Mutating an antibody Fv against a LuxR-type helix-turn-helix protein

The target is an HTH LuxR-type domain-containing protein from Hyphomicrobiales, and the sequence used may be just one domain of it. The site spans two helices and the loop between them, with charged side chains flanking a hydrophobic patch.

Target sequence: MSCAEGCAMNHADRPSRIPLTRTELKCLRYVAQGWSDDEIGRSLILSRQEVESVLTNTINKLGTPNRSAAVAKADRLGLFSESLSGNPYPEATDHKKWS

Starting Fv, heavy chain (HC) and light chain (LC): VH: QVQLVQSGAEVKKPGSSVKVSCKASGGNFNDYFMIWVRQAPGQGLEWMGRINGLVLMTNYAQKFQGRVTITADKSTTTAYMELSSLRSEDTAVYYCARLDLDDVDKGIEDWGQGTLVTVSS VL: DIQMTQSPSTLSASVGDRVTITCRASQSISDYLAWYQQKPGKAPKLLIYKASNLQSGVPSRFSGSGSGTEFTLTISSLQPDDFATYYCQQFYGPRLTFGQGTKLEIK

A model of the two together, with the target as the first chain:
């Protein structure tokens, strides 16, 4: 059985093309930087429960089993190099240094 | 262009409920909190609550906890505020407003036109 | 909820005056504070965000300062368009609150 016609209808289902919202990407980027959900919530004025829900959405959108896998997939797909307002991978100056 | 369009004025009796709608156009509903603020005649601004447009979770002011319900329908980009057990002190203009989820430093820039709710016997 | 207390409740002043309005929080809110201007029959207009940042399009005679529990809004040389009611508002957490307002009247 061939997929002659149906393959064209899968554009919206391709995981690497499902757009993350600005908030979803920011939350995932902070996870990659080692921030706790409380730290993320304070920075984005979200409750801790909202941060958890946002990250759950992000994990599901990327089709990954957990946050570590979501971070790795987002990095591999170049999603952290996309900029919403500037440099895509700035060092966090108001957070613990990475050394 | 961002527009927040609210439902029309209402006259209600004490003990009833009111549900005000706020249709958002422009932007992505998932990028914003929808916020409800009221102002009684000659009085100050009073925050009632917010709904997170991305995950649909709510936070309410303590004063309104138990009487207010804020909901949203993403398919119509409409938020709703329902206030129950109305009393004459609930006579006010009810505003919806938008706050950017990932740039909260900017404060509340976009406001609806307001909906007058009059509670009288 | 975090209480925000403004003073004075009413302020009378003349065109050209320098005026200062204060806002005190019941607990530290860092610099998560905004100032709004409201004229009768209109929705509020954002003036200052994050305690001291001037919103685009707001005249430079407006300025904000403070952090922690005490904040000020200053109008350096009052203009006729500035007679309005002013509100502070904290956004330190998910539960926002406004101050009770300061009405600025022409003397």
């Amino acid at each position: 059985m061939s997929c002659a016609e149906g393959c064209a209808m899968n554009h919206a289902d391709r995981p690497s093309r499902i757009p993350l919202t600005r908030t979803e990407l920011k939350c995932l980027r902070y996870v990659a930087q080692g921030w706790s959900d409380d730290e993320i919530g304070r920075s984005l004025i979200l409750s801790r429960q909202e941060v958890e829900s946002v990250l759950t959405n992000t994990i599901n959108k990327l089709g990954t089993p957990n946050r570590s896998a979501a971070v790795a997939k987002a990095d591999r797909l170049g999603l952290f190099s996309e900029s919403l307002s500037g440099n895509p991978y700035p060092e966090a100056t108001d957070h613990k240094k990475w050394s | 262009q961002v527009q927040l369009v609210q439902s029309g004025a209402e006259v209600k009796k004490p003990g009833s409920s009111v549900k005000v709608s706020c249709k958002a156009s422009g932007g992505n509903f998932n990028d914003y909190f929808m916020i409800w603020v009221r102002q009684a005649p000659g009085q100050g601004l009073e925050w009632m609550g917010r709904i997170n447009g991305l995950v649909l979770m709510t936070n309410y002011a303590q004063k309104f906890q138990g009487r207010v319900t804020i909901t949203a329908d993403k398919s119509t980009t409409t938020a709703y505020m329902e206030l129950s057990s109305l009393r004459s002190e609930d006579t006010a203009v009810y505003y919806c407003a938008r706050l950017d989820l990932d740039d909260v430093d900017k404060g509340i820039e976009d406001w609806g036109q307001g909906t007058l709710v009059t509670v009288s016997s | 909820d975090i209480q925000m207390t403004q003073s004075p409740s009413t302020l009378s002043a003349s065109v050209g005056d320098r005026v200062t309005i204060t806002c005190r929080a019941s607990q530290s809110i860092s610099d998560y504070l905004a100032w709004y201007q409201q004229k009768p029959g209109k929705a509020p207009k954002l003036l200052i965000y994050k305690a001291s940042n001037l919103q685009s399009g707001v005249p430079s005679r407006f300025s904000g300062s403070g952090s922690g529990t005490e904040f000020t809004l200053t109008i350096s040389s009052l203009q006729p368009d500035d007679f309005a009611t002013y509100y502070c508002q904290q956004f330190y957490g998910p539960r926002l609150t406004f101050g009770q307002g300061t009405k600025l009247e022409i003397k």

Numbering runs sequentially along each chain, without an antibody scheme, and antibody residues are marked HC or LC. All structures and effects here come from computation, and none from experiment.

On the target, one helix presents Arg22, Thr23, Glu24 and Lys26, the loop presents Ile45, Leu46 and Ser47, and the other helix presents Gln49, Glu50, Ser53 and Val54. The starting Fv engages these mainly through HC CDR2 and CDR3. Each variant is built on the best design so far, the incumbent, and compared with it.

HC N28T is predicted to be harmless, with no gain either. Neither asparagine nor threonine keeps up a contact with the target from this CDR1 position, so the exchange of small polar side chains probably goes unnoticed at the interface. The starting design remains the incumbent.

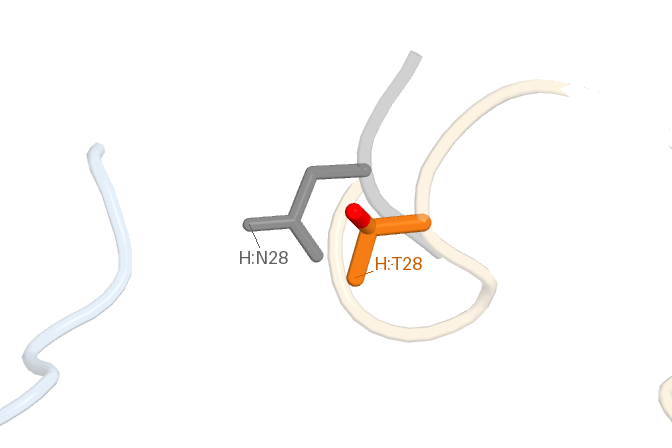
HC N28T, with no target residue near enough to draw; in the close-ups the old side chain is gray, the new one orange and target residues blue. In every panel, a dashed line is a polar contact in that particular model; only those that persist from model to model count as bonds in the text.

For HC R50I, the predicted effect is negative. HC Arg50, in CDR2, forms a salt bridge with target Glu50 and a hydrogen bond to the backbone of target Ile45, tying helix and loop to a single side chain. Isoleucine can do neither. The variant cannot be placed reliably on the target, so blaming those lost bonds is an inference. The arginine stays.

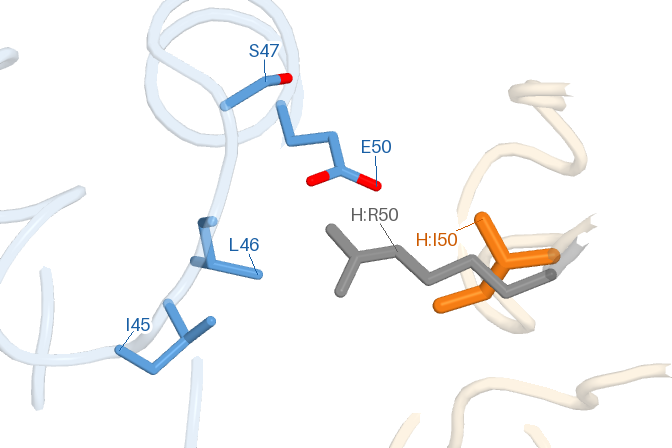
HC R50I overlaid on the earlier pose, with target Ile45, Leu46, Ser47 and Glu50.

The pair HC F33Y and HC L101T is expected to hurt. In the incumbent, HC Phe33 of CDR1 rests against target Leu46, while HC Leu101 of CDR3 grazes target Thr23, Leu44 and Leu46. Both mutations bring a hydroxyl to a largely nonpolar patch, which could be costly. However, the modelled complex is uncertain and the two effects cannot be separated. Neither mutation is kept.

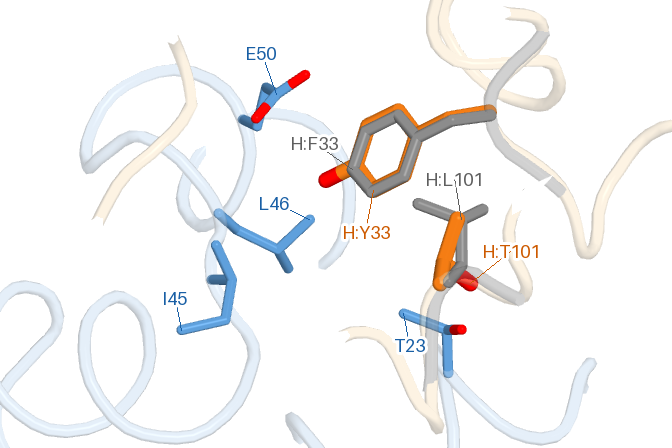
HC F33Y and HC L101T overlaid on the earlier pose, with target Thr23, Ile45, Leu46 and Glu50.

With LC L96W, predicted affinity rises sharply. The leucine, in CDR3, has no lasting contact with the target, whereas tryptophan just reaches target Ile45. Elsewhere, HC Asp102 loses its backbone hydrogen bond to target Lys26. So light a new contact hardly explains so large a gain. The indole may fill space beside Ile45 or brace the neighboring antibody loops, since this position usually lies where the two chains meet. This variant becomes the incumbent.

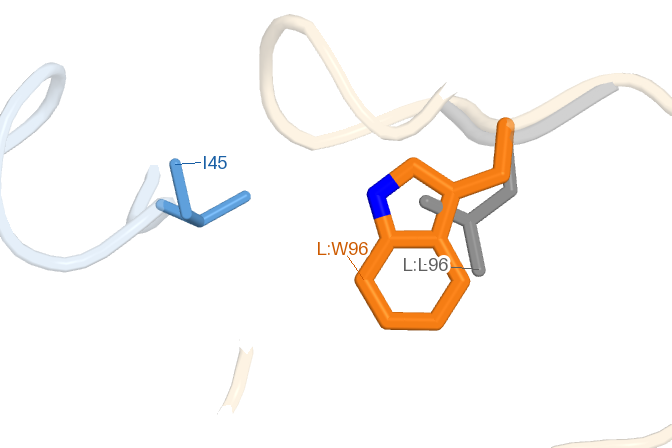
LC L96W beside target Ile45, with the earlier binder overlaid on the new pose.

Combining HC V104P with LC F91L leaves predicted affinity about level. HC Pro104 keeps the valine's contact with target Ile45 and adds Ser43, and HC Asp102 gains contacts with target Thr23 and Lys26, including the backbone hydrogen bond. Meanwhile, the smaller LC Leu91 only brushes target Ile45, which the phenylalanine pressed against. A gain on one chain may offset a loss on the other, though neither is tested alone. The incumbent stands.

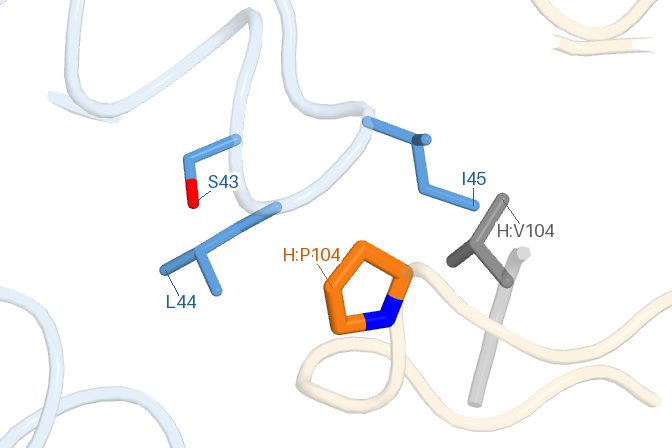
HC V104P with target Ser43, Leu44 and Ile45.

HC L101Y is computed to be strongly unfavorable. The leucine sits lightly against target Thr23, Leu44 and Leu46, and with tyrosine there is no trustworthy model of the complex. Perhaps the longer, rigid side chain does not fit, or its hydroxyl finds no partner. A loose contact evidently need not mean that any larger residue will do, and the leucine is retained.

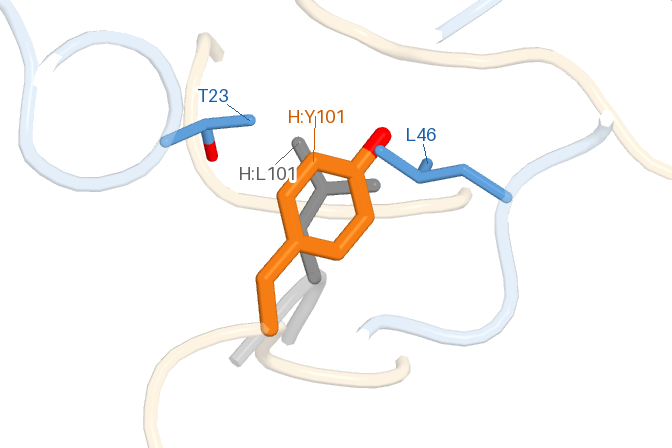
HC L101Y with target Thr23 and Leu46.

Together, HC L101F and HC D102S are predicted to be harmless but no improvement. HC Phe101 settles against target Thr23 and Leu46. HC Ser102 gives up the aspartate's salt bridges to target Arg22 and Lys26, instead hydrogen bonding to Arg22 and, through the backbone, to Lys26. Other contacts rearrange: HC Arg50 loses its bond to target Ile45, for example, while LC Tyr32 gains one to the backbone of target Arg42. An aromatic ring can therefore be accommodated at HC 101, at least without a hydroxyl and with serine next door. The pair is not carried forward.

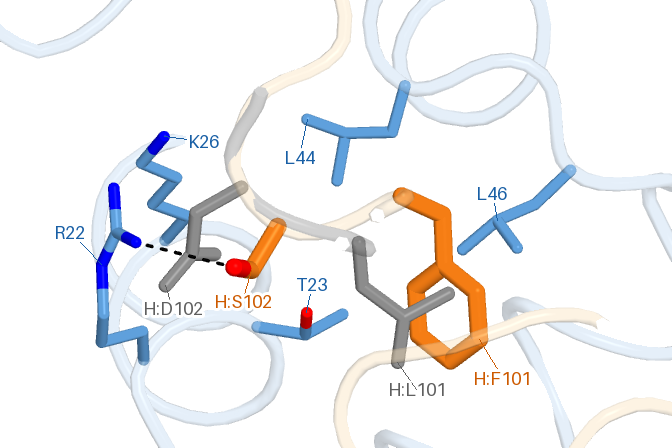
HC L101F and HC D102S with target Arg22, Thr23, Lys26, Leu44 and Leu46.

HC V104P paired with LC P94L is expected to help. HC Pro104 lies against target Leu44 as well as Ile45. In LC CDR3, Leu94 keeps the old proline's contact with target Ser47 and extends to Leu46. HC Asp102 again picks up target Thr23 and the backbone bond to Lys26, though it loses the Lys26 salt bridge. LC Tyr32 trades target Ile45 for Lys97, in the target's C-terminal tail. Fuller coverage of the hydrophobic loop is a plausible reason for the gain, but the credit belongs to the pair. Both mutations enter the incumbent.

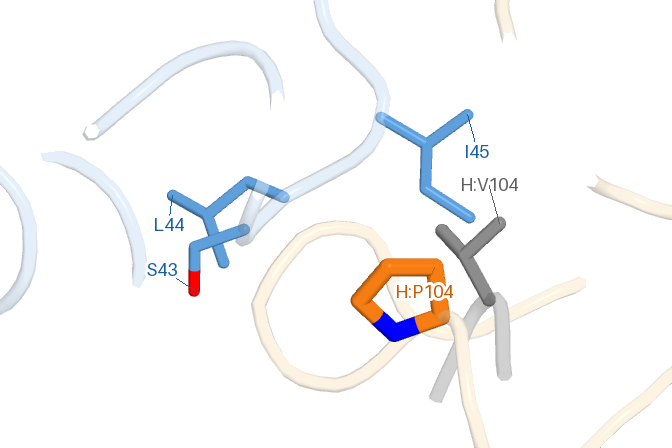
HC V104P with target Ser43, Leu44 and Ile45.

For LC Y32W with LC Y92F, the predicted effect is neutral. Both tyrosines, in CDR1 and CDR3 respectively, contact target Lys97 in the incumbent. LC Trp32 lies against target Ile45 instead, and LC Phe92 has no persistent partner. Either the tail contacts are worth little or the new Ile45 contact compensates for them. Both tyrosines stay.

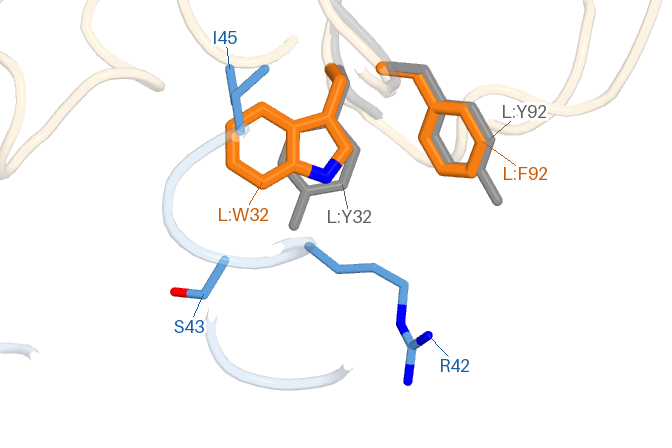
LC Y32W and LC Y92F with target Arg42, Ser43 and Ile45, the earlier binder overlaid on the new pose.

Predicted affinity scarcely moves with HC N59Y. The CDR2 asparagine only skims target Glu50, whereas tyrosine lies against target Ser47 and hydrogen bonds to it. But the Fv sits differently on the target, HC Arg50 loses its bond to the target Ile45 backbone, and LC Tyr32 leaves target Lys97. The new hydrogen bond seems to be paid for with existing contacts, and the mutation is not adopted.

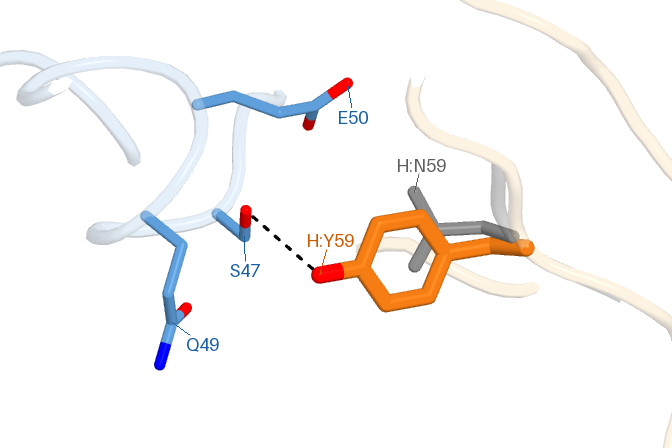
HC N59Y with target Ser47, Gln49 and Glu50.

HC L101W is predicted to be very harmful. Leucine here contacts target Thr23, and tryptophan reaches Leu46 and Val54 as well. Yet the Fv is displaced: HC Leu54 and HC Asp102 both lose target Thr23, and LC Tyr32 loses target Lys97. The indole appears to make its own contacts at its neighbors' expense. Taken with the tyrosine and phenylalanine variants, this suggests a space that may admit a plain phenyl ring but nothing larger. The incumbent is unchanged.

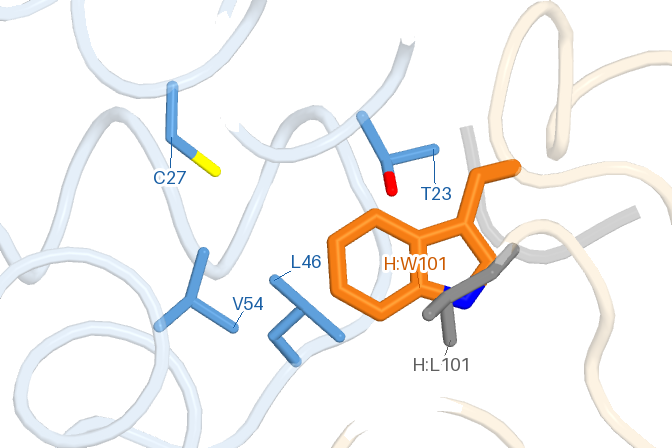
HC L101W with target Thr23, Cys27, Leu46 and Val54.

HC D103E is computed to be favorable. The CDR3 aspartate makes no sustained contact with the target, while glutamate, one methylene longer, comes just within reach of target Lys26. Bringing a negative charge nearer that lysine could explain the gain, although no salt bridge is seen. LC Tyr32 loses target Lys97 here too, which suggests that contact is dispensable. This is the new incumbent.

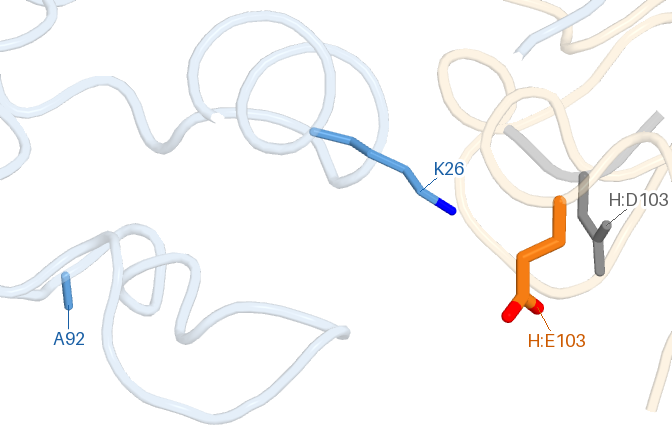
HC D103E with target Lys26 and Ala92.

With HC R50Q, predicted affinity falls steeply. Glutamine is polar but shorter and uncharged, and it keeps neither the salt bridge to target Glu50 nor the hydrogen bond to the Ile45 backbone. HC Leu101 and HC Asp102 also come away from target Thr23. Polarity alone seems insufficient at this position, and the arginine is kept.

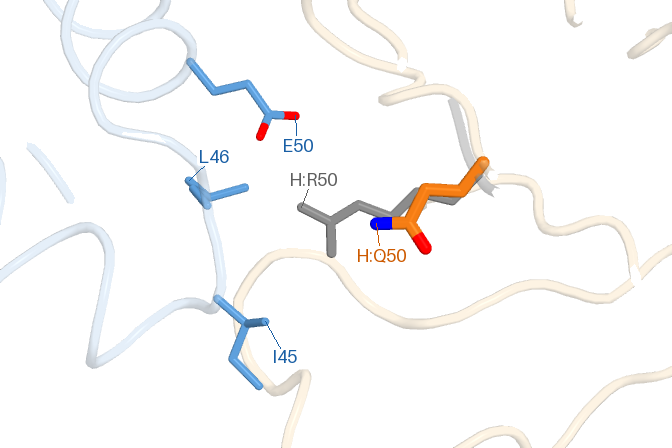
HC R50Q with target Ile45, Leu46 and Glu50.

The predicted effect of LC L94F is negative. Phenylalanine keeps the contact with target Ser47 but loses the leucine's contact with Leu46, which the original proline also lacked. A branched aliphatic side chain probably fits this corner better than a flat ring does. LC Leu94 remains.

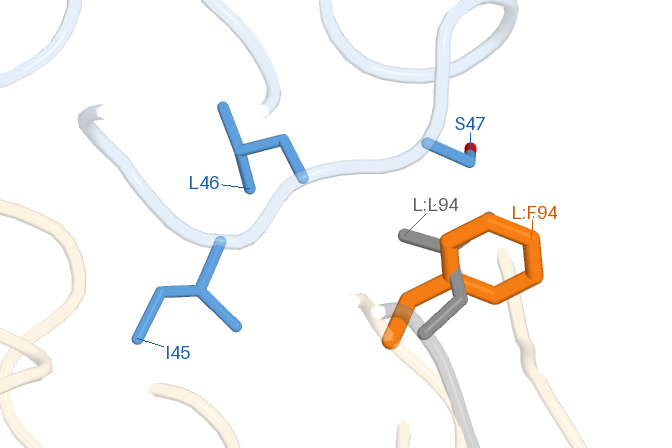
LC L94F with target Ile45, Leu46 and Ser47, the earlier binder overlaid on the new pose.

HC R50H together with HC D102W is expected to hurt badly. Histidine is short and mostly neutral, a poor stand-in for the arginine that spans target Glu50 and Ile45. Tryptophan removes the salt bridge from HC Asp102 to target Arg22 and adds bulk beside Thr23 and Lys26. No dependable binding arrangement emerges. Because the other replacements of HC Arg50 are unfavorable by themselves, this variant says little about the tryptophan. Neither mutation is kept.

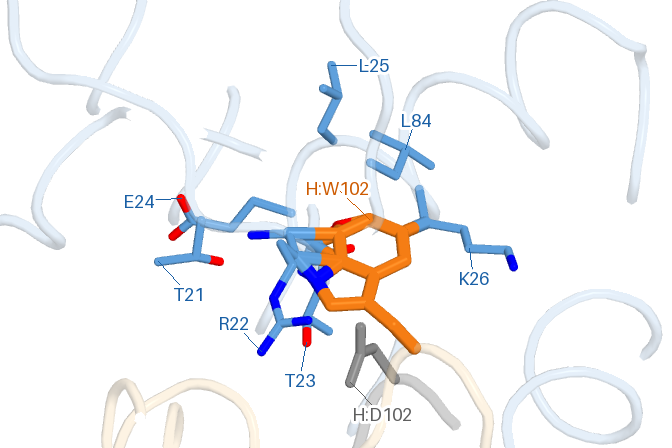
HC D102W with target Arg22, Thr23, Glu24 and Lys26.

HC M57L is computed to be neutral. Methionine and leucine both lie against target Gln49 and Glu50, so this CDR2 position seems to accept either medium-sized nonpolar side chain. The incumbent keeps its methionine.

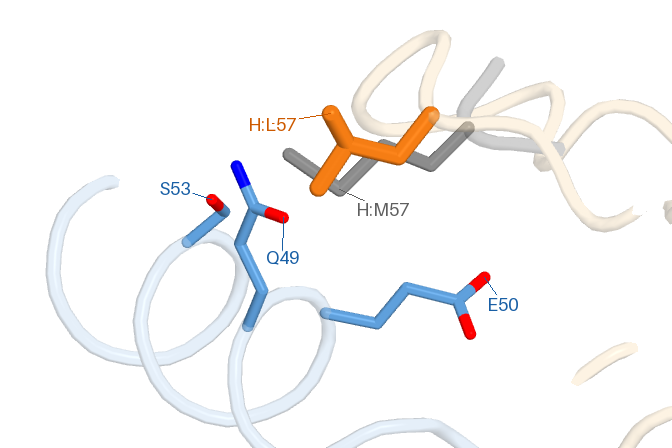
HC M57L with target Gln49, Glu50 and Ser53.

The best design overall carries LC L96W, LC P94L, HC V104P and HC D103E. Its predicted affinity is far above that of the starting Fv, and its interface is modelled with confidence.

Final sequence: VH: QVQLVQSGAEVKKPGSSVKVSCKASGGNFNDYFMIWVRQAPGQGLEWMGRINGLVLMTNYAQKFQGRVTITADKSTTTAYMELSSLRSEDTAVYYCARLDLDEPDKGIEDWGQGTLVTVSS VL: DIQMTQSPSTLSASVGDRVTITCRASQSISDYLAWYQQKPGKAPKLLIYKASNLQSGVPSRFSGSGSGTEFTLTISSLQPDDFATYYCQQFYGLRWTFGQGTKLEIK

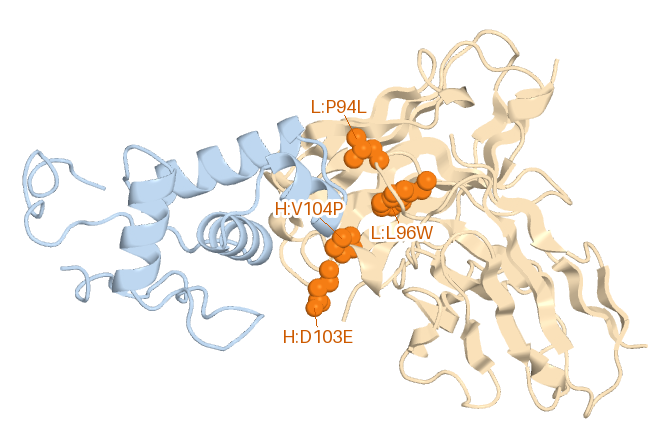
The final complex, with the target pale blue, the binder pale orange and the side chains that differ from the start as orange spheres.

The predictions favor a binder that covers the target's hydrophobic loop and matches the charges on either side. At HC 50 they favor arginine, linking target Glu50 to the Ile45 backbone, and every variant replacing it fares worse. Around target Leu44, Ile45 and Leu46 they favor fitted nonpolar side chains: above all tryptophan at LC 96, then the pairing of LC Leu94 with HC Pro104, alongside the original HC Phe33 and LC Phe91.

Toward target Arg22 and Lys26, the favored surface is acidic. HC Asp31, Asp100 and Asp102 form salt bridges with Arg22 in the final model, and glutamate outdoes aspartate at HC 103, although serine at HC 102 is tolerated alongside Phe101. HC Asn52, bonded to target Glu50, and HC Leu54 and Val55, against target Val54, also contribute contacts but are never varied.

The predictions argue against tyrosine or tryptophan at HC 101, phenylalanine at LC 94, and new contacts that come at the cost of established ones.